Biochemist: The target is a DUF732 domain-containing protein from Actinomycetes, possibly just one domain of it, and the binder is a nanobody.

Target: MKRLLLLAGLSAMVGLAAPAHAAPSGVDGQFLATLSGAGLSHRASDQATVSAGRAVCQLMDAGLSPMDTVVAVQATNPGFTIQTAGQFAAISTAHYCPEHM

Starting nanobody: EVQLVESGGGLVQPGGSLRLSCAASGGNADLNRAGWFRQAPGKEREFVAAINGYKGKTAYADSVKGRFTISADNSKNTAYLQMNSLKPEDTAVYYCAKFRPDGSLDWGQGTLVTVSS

The predicted pose of the binder on its target:
Amino acid sequence: MKRLLLLAGLSAMVGLAAPAHAAPSGVDGQFLATLSGAGLSHRASDQATVSAGRAVCQLMDAGLSPMDTVVAVQATNPGFTIQTAGQFAAISTAHYCPEHM
Amino acid sequence: EVQLVESGGGLVQPGGSLRLSCAASGGNADLNRAGWFRQAPGKEREFVAAINGYKGKTAYADSVKGRFTISADNSKNTAYLQMNSLKPEDTAVYYCAKFRPDGSLDWGQGTLVTVSS
């Protein structure tokens, strides 16, 4: 009987399912906590917020200026002032690419 | 005044490819510092890709790195976004933007990309 093949397929999924809902840890968790403490957590998900923070570093690594980076942050976070966008960029840099400070 | 016009959006199945174009015209139409952004329904606009033609460098959001490629053709004042291995989560309106020297952005009107089986 082929019942064992179905059960084997289900067993492989236990270890993989948990990470989809786990709280972020390491540098991502520290970044998110710092943003929350500064009142800058406005995106729909933690993944989107981390991606926005890493984008700051990606833009600077490509040689776009700090001002271009702040403008991009403001453009992707409606309701951010230039001040708030600058604060987000500084927090992102401090966590993900401190060599640009 | 510069005008940016995106084209090339459409409906595509998962795993498919699309190439978006952004044609600049009018005032200062160069796209030496330009980018692509996207906005999915009910979500904030997010960064996708940028090009710095003066430095010969590009940048990508982590979610698209290795799948999307930004380029520009200065002879045509046109930027491109090659999108490969498309996923349902890539569904969005895609906007071209030009980084102005004064610290602002010029925007296109957007082109819709739908990735659905």
């Amino acid at each position: 009987m082929k019942r064992l093949l179905l059960l084997a397929g289900l067993s492989a999924m236990v270890g993989l399912a948990a990470p989809a809902h786990a709280a972020p840890s390491g540098v991502d968790g520290q970044f998110l906590a710092t943003l929350s403490g500064a009142g800058l957590s406005h995106r729909a998900s933690d993944q989107a917020t981390v991606s926005a923070g890493r984008a700051v570093c990606q833009l600077m690594d490509a040689g776009l200026s700090p001002m271009d980076t702040v403008v991009a942050v403001q453009a992707t976070n409606p309701g951010f002032t230039i001040q708030t966008a600058g604060q987000f960029a500084a927090i992102s840099t401090a966590h993900y690419c401190p060599e640009h400070m | 005044e510069v005008q940016l016009v995106e084209s090339g959006g459409g409906l595509v199945q998962p795993g498919g490819s699309l190439r978006l174009s952004c044609a600049a015209s009018g005032g200062n139409a160069d796209l030496n510092r330009a980018g692509w952004f996207r906005q999915a329904p009910g979500k904030e606009r997010e960064f996708v890709a940028a090009i710095n033609g003066y430095k010969g460098k590009t940048a990508y959001a982590d979610s698209v790195k290795g799948r999307f490629t930004i380029s520009a053709d200065n002879s045509k004042n046109t930027a491109y976004l090659q999108m490969n291995s498309l996923k349902p989560e890539d569904t969005a309106v895609y906007y071209c933007a030009k980084f102005r020297p004064d610290g602002s952005l010029d925007w296109g009107q957007g082109t819709l990309v739908t990735v659905s089986s």

Where is the site?

Structural biologist: It is mostly helical, running from Arg54 to Thr76 of the target, and includes a loop at Gly63 to Ser65 and, further off, Arg43. Numbering is sequential along each chain, with no antibody scheme. All structures and binding outcomes here are computed, not measured.

Biochemist: Each mutant carries nanobody swaps on the parent, the best design so far. How does K55M change affinity?

Structural biologist: It probably lowers it sharply. Lys55 in CDR2 rests against the target's Gly63, but methionine gives no reliable pose. The charged tip may matter, though that contact doesn't show why.

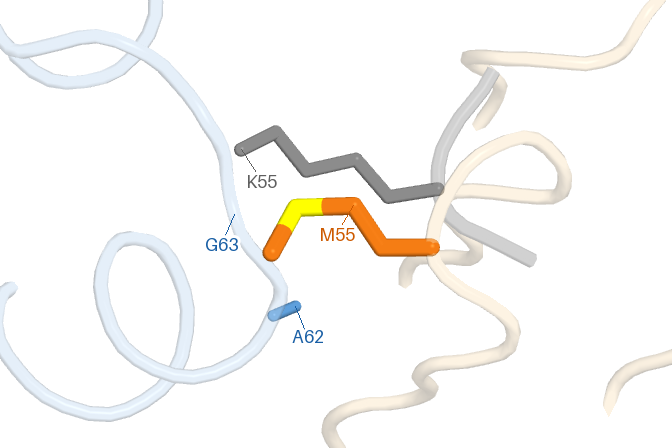
K55M near the target's Ala62 and Gly63, with the old side chain gray, the new one orange and target residues blue. The close-ups each come from a single predicted structure, whose polar contacts are dashed; the description keeps to bonds found in a majority of the models.

Biochemist: Is binding preserved in A50W?

Structural biologist: No, the prediction is much worse. Ala50 in CDR2 just grazes the target's Leu59 and Leu64, and the mutant has no convincing placement. There may be too little room for tryptophan.

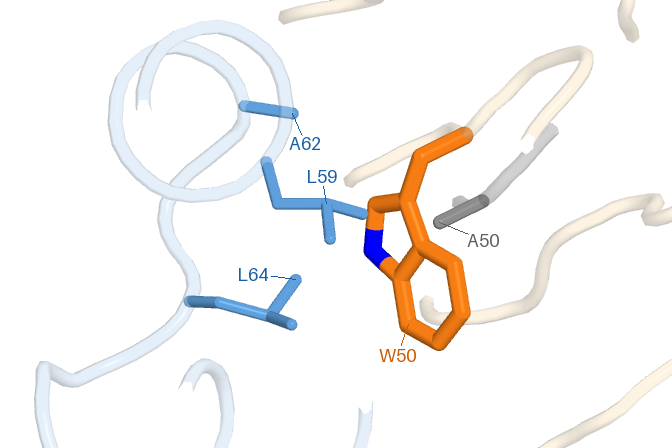
A50W beside the target's Leu59, Ala62 and Leu64.

Biochemist: Does T58S favour or disfavour binding?

Structural biologist: It is predicted to favour it, and becomes the parent. This CDR2 residue only brushes the target's Ala62 with or without its methyl group, so contacts don't explain the gain.

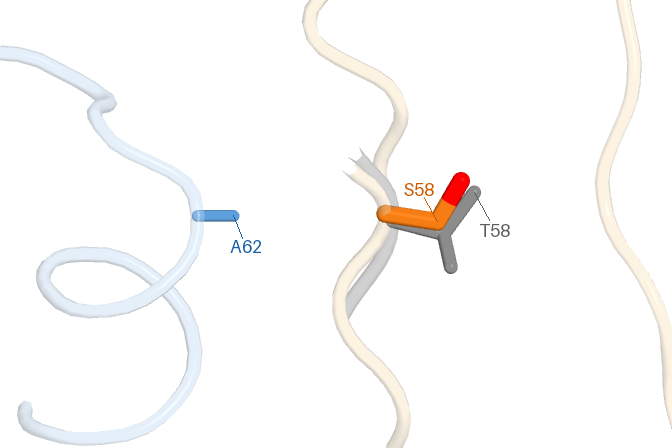
T58S beside the target's Ala62.

Biochemist: What does S104N/L105Y do to affinity?

Structural biologist: It probably cuts it severely. In the parent's CDR3, Ser104 skims the target's Val71 and Leu105 sits against it. The mutant has no dependable pose. Larger side chains may crowd the helix, but I can't separate the swaps.

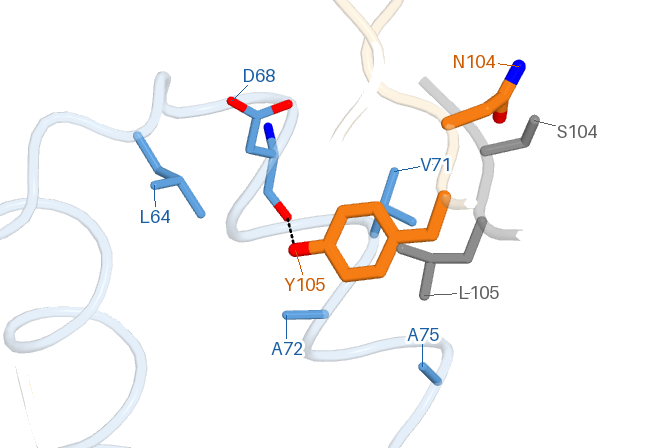
S104N/L105Y with the target's Leu64, Asp68, Val71, Ala72 and Ala75.

Biochemist: Does binding survive G56D/G103S?

Structural biologist: Yes, it is predicted to improve, and both swaps carry forward. Position 56 in CDR2 has no stable contact either way. In CDR3, Gly103 only grazes the target's Met67 and Val71, whereas serine nestles against Met67 and Asp68, hydrogen-bonding to Asp68's side chain and backbone. The nanobody's Glu44 also gains a salt bridge to the target's Arg43. Serine offers a plausible explanation, but it isn't isolated.

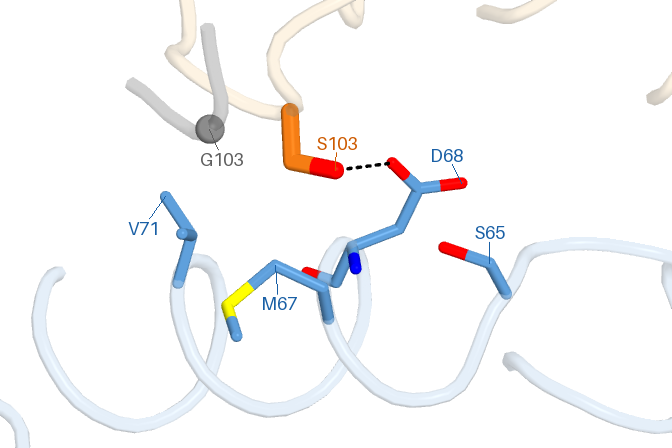
G103S with the target's Ser65, Met67, Asp68 and Val71.

Biochemist: Does R33V/K57L help or hinder?

Structural biologist: Neither, by prediction, so the parent stays. In CDR1, valine keeps Arg33's contact with the target's Leu64 but forfeits its salt bridge to Asp68. In CDR2, leucine lies against the target's Ala62 as Lys57 does. The nanobody's Tyr60 gains a backbone hydrogen bond to the target's Gln58, while its Ser103 loses the bond to Asp68's backbone. The salt bridge seems dispensable in this combination.

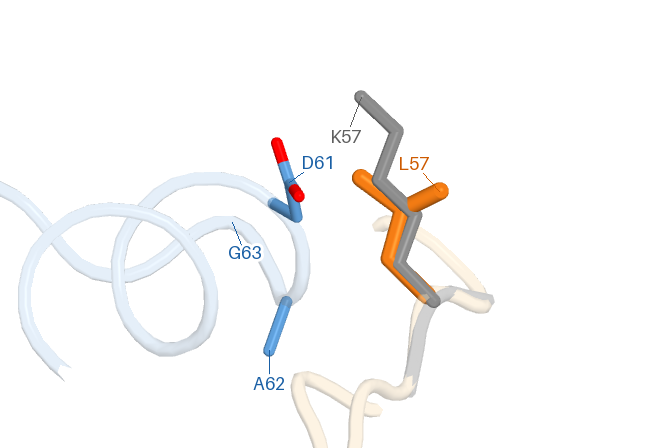
K57L with the target's Asp61, Ala62 and Gly63.

Biochemist: How does R33V/A59Q affect affinity?

Structural biologist: It probably falls steeply. No trustworthy pose emerges. The parent's Ala59, in CDR2, tucks against the target's Gln58, Asp61 and Ala62. Since R33V is tolerated alongside K57L, I suspect the longer glutamine fits poorly.

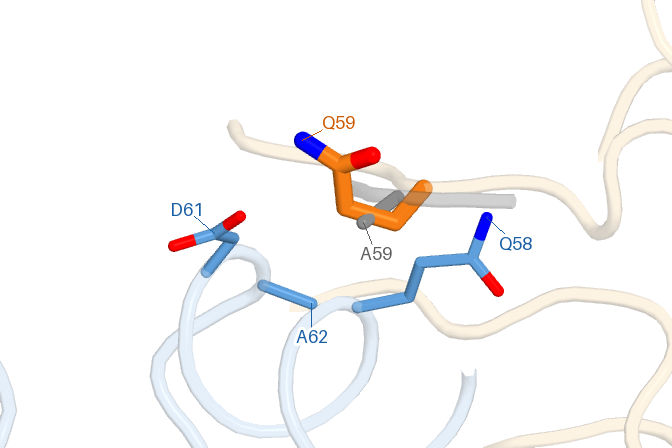
A59Q with the target's Gln58, Asp61 and Ala62.

Biochemist: Is binding retained with N52I/S103R?

Structural biologist: No, it is predicted to be much weaker. Asn52 in CDR2 hydrogen-bonds to the backbone of the target's Gly63. Isoleucine's side chain cannot, and meets the target's Leu64 instead, while the nanobody's Arg33 loses that contact. Arginine at 103 still touches the target's Met67 but lacks serine's bonds to Asp68, despite its complementary charge. Either swap could be responsible.

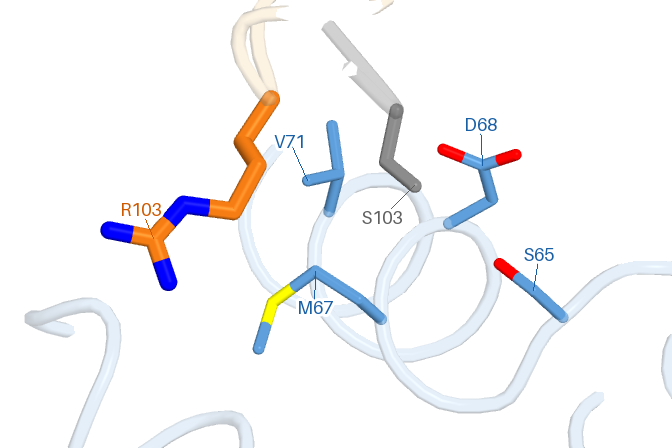
S103R with the target's Ser65, Met67, Asp68 and Val71.

Biochemist: Is R33K favourable or unfavourable?

Structural biologist: Neither, in the prediction, and it isn't adopted. Lysine is also long and positive, and reproduces both the packing against the target's Leu64 and the salt bridge to Asp68.

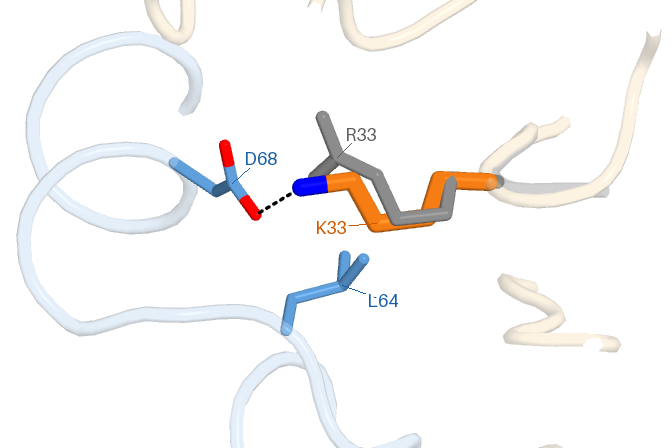
R33K with the target's Leu64 and Asp68.

Biochemist: What happens to affinity with K57R/A59Y?

Structural biologist: It probably drops a long way. Both parent residues lie against the target's Ala62, and the mutant finds no credible pose. Arginine conserves the charge, so tyrosine's bulk is the likelier problem, though that is an inference.

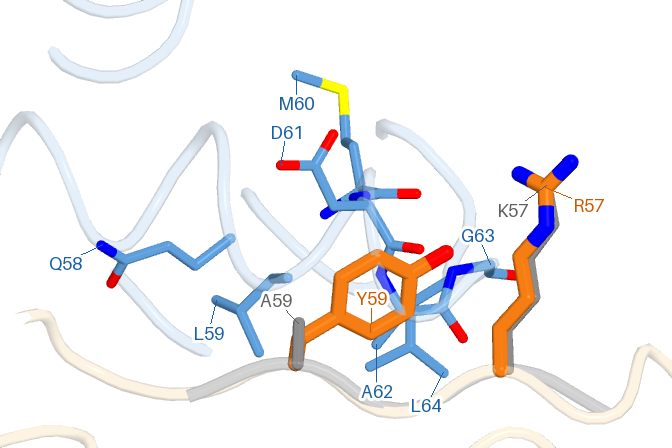
K57R/A59Y laid onto the parent's pose, with target residues Gln58 through Leu64.

Biochemist: Does binding hold up in N52H/A59V?

Structural biologist: No, a large loss is predicted. Histidine gives up Asn52's bond to the target's Gly63, contacting Leu64 and Ser65 and hydrogen-bonding to Asp68 instead. Valine meets the target's Leu59 and Ala62, losing Gln58 and Asp61. The nanobody's Phe37 gains the target's Ala75, but its Arg33, Glu44 and Phe47 lose packing against the target's Leu64, Arg43 and Ala55, respectively. The new contacts apparently don't repay that rearrangement.

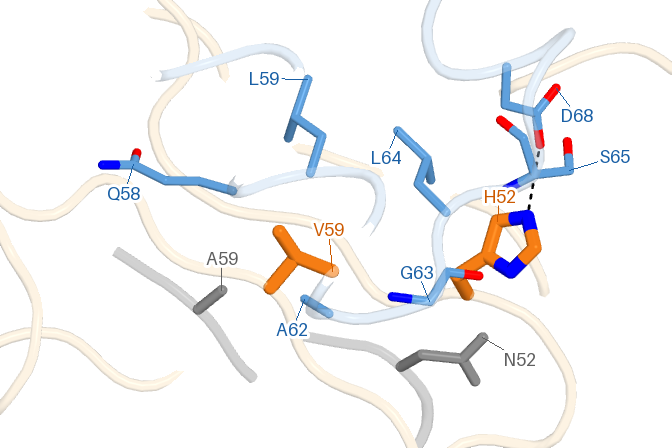
N52H/A59V with target residues including Gln58, Leu59, Ala62, Gly63 and Asp68.

Biochemist: Does A50N work for or against binding?

Structural biologist: Strongly against, by prediction, with no reliable pose. The parent's Ala50 lightly touches the target's Leu59, Ala62 and Leu64. Asparagine fares badly just as tryptophan does, suggesting a tight, nonpolar spot suited to a methyl group.

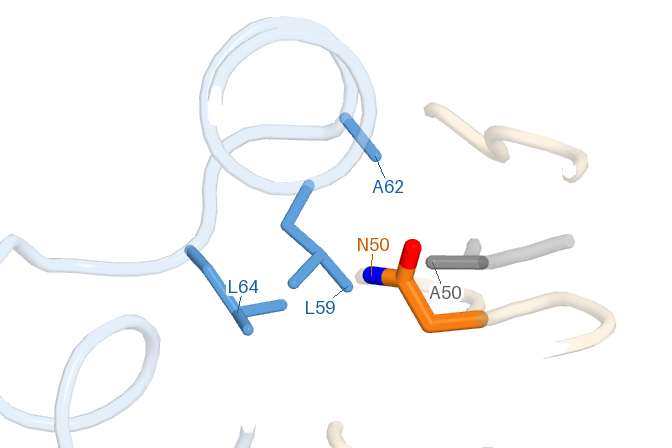
A50N with the target's Leu59, Ala62 and Leu64.

Biochemist: How does A59P/L105Y alter affinity?

Structural biologist: It probably lowers it greatly, and the placement is uncertain. Proline could distort the backbone facing the target's Gln58, and tyrosine could be too large against its Val71. Both mutants containing L105Y fare badly, but neither isolates it.

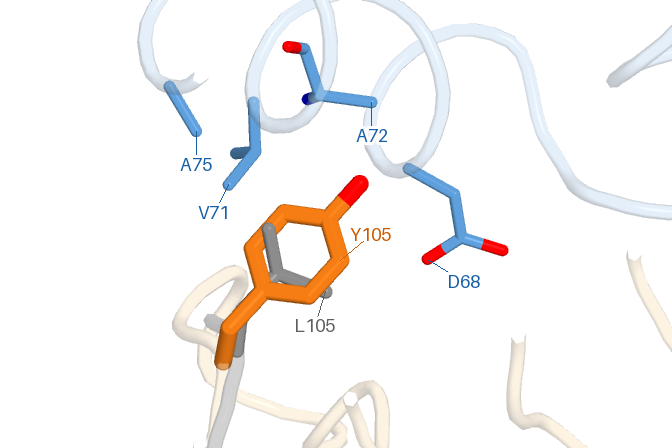
L105Y laid onto the parent's pose, with the target's Asp68, Val71, Ala72 and Ala75.

Biochemist: Is binding maintained in S58R/L105V?

Structural biologist: Yes, it is predicted to be essentially preserved, and the parent stays. Arginine only skims the target's Asp61 and Ala62, and the shorter valine loosens the contact with its Val71. The nanobody's Asn52 gains a backbone-to-backbone hydrogen bond with the target's Ala62. Meanwhile its Phe37 leaves the target's Ala72, and its Glu44 disengages from Arg43. These changes may offset each other.

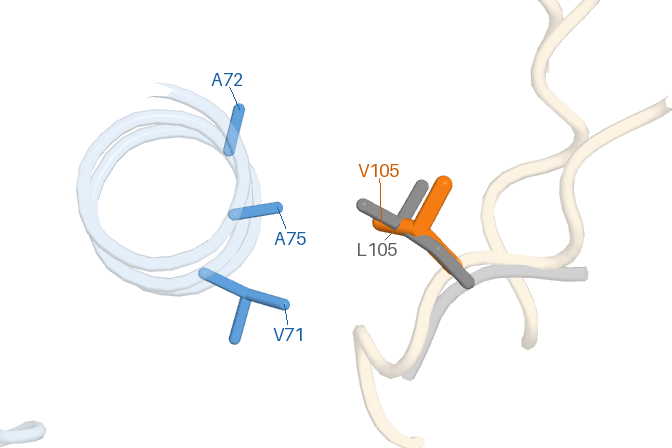
L105V with the target's Val71, Ala72 and Ala75.

Biochemist: Does R33K/G53T favour or disfavour binding?

Structural biologist: It is predicted to favour it, and both swaps are kept. Lysine holds the target's Leu64 and Asp68 as arginine does, position 53 in CDR2 makes no lasting contact either way, and the nanobody's Phe37 loses the target's Ala72. R33K alone is neutral, which points to G53T or the pairing. Contacts don't account for it, though threonine might stiffen the loop.

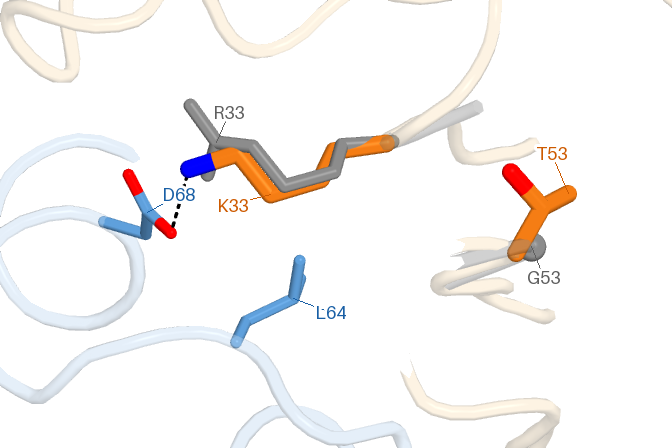
R33K/G53T with the target's Leu64 and Asp68.

Biochemist: What is the effect of S103P on affinity?

Structural biologist: It probably leaves it about unchanged, so serine stays. Proline loses the hydrogen bonds to the target's Asp68 but packs against Met67 and Val71, while the nanobody's Leu105 gains the target's Ala72. Nonpolar contact may compensate for the lost bonds.

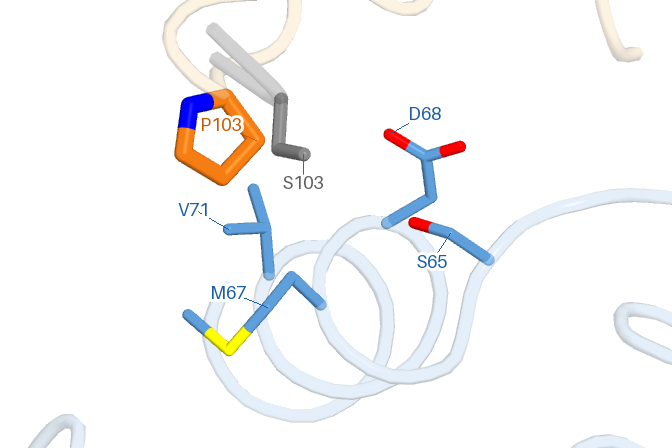
S103P with the target's Ser65, Met67, Asp68 and Val71.

Biochemist: Which design is best overall?

Structural biologist: R33K/G53T/G56D/T58S/G103S, which has a confidently modelled interface and is predicted to bind far better than the start.

Its sequence: EVQLVESGGGLVQPGGSLRLSCAASGGNADLNKAGWFRQAPGKEREFVAAINTYKDKSAYADSVKGRFTISADNSKNTAYLQMNSLKPEDTAVYYCAKFRPDSSLDWGQGTLVTVSS

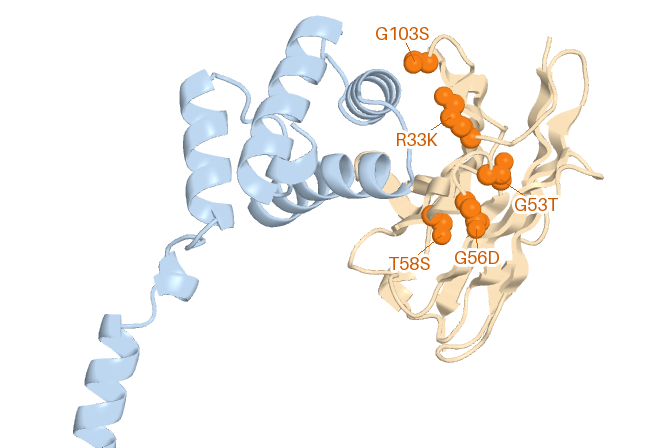
The final complex, with the target pale blue, the nanobody pale orange and side chains that differ from the start as orange spheres.

Biochemist: So what does this target want from a binder?

Structural biologist: Around the target's Asp68, the predictions favour lysine or arginine at nanobody position 33, although valine can be tolerated, and a compact serine or proline at 103. The nanobody's Phe99 and Leu105 supply nonpolar packing against the target's Leu64, Val71 and Ala72. For the target's Gly63, keep the nanobody's Lys55 and hydrogen-bonding Asn52.

The framework contributes too, though untested by swaps. Its Phe47 covers the target's Ala55 and Leu59, its Phe37 and Arg45 meet Thr76, its Glu44 pairs with Arg43, and its Asp62 bonds to Gln58.

In the nanobody, the predictions also favour serine over threonine at 58, threonine at 53 alongside Lys33, and alanine at 50 and 59. Avoid methionine at 55 and larger side chains at 50. Be wary of replacing Asn52 or Ala59, or of introducing Arg103 or Tyr105, though that evidence comes only from paired swaps.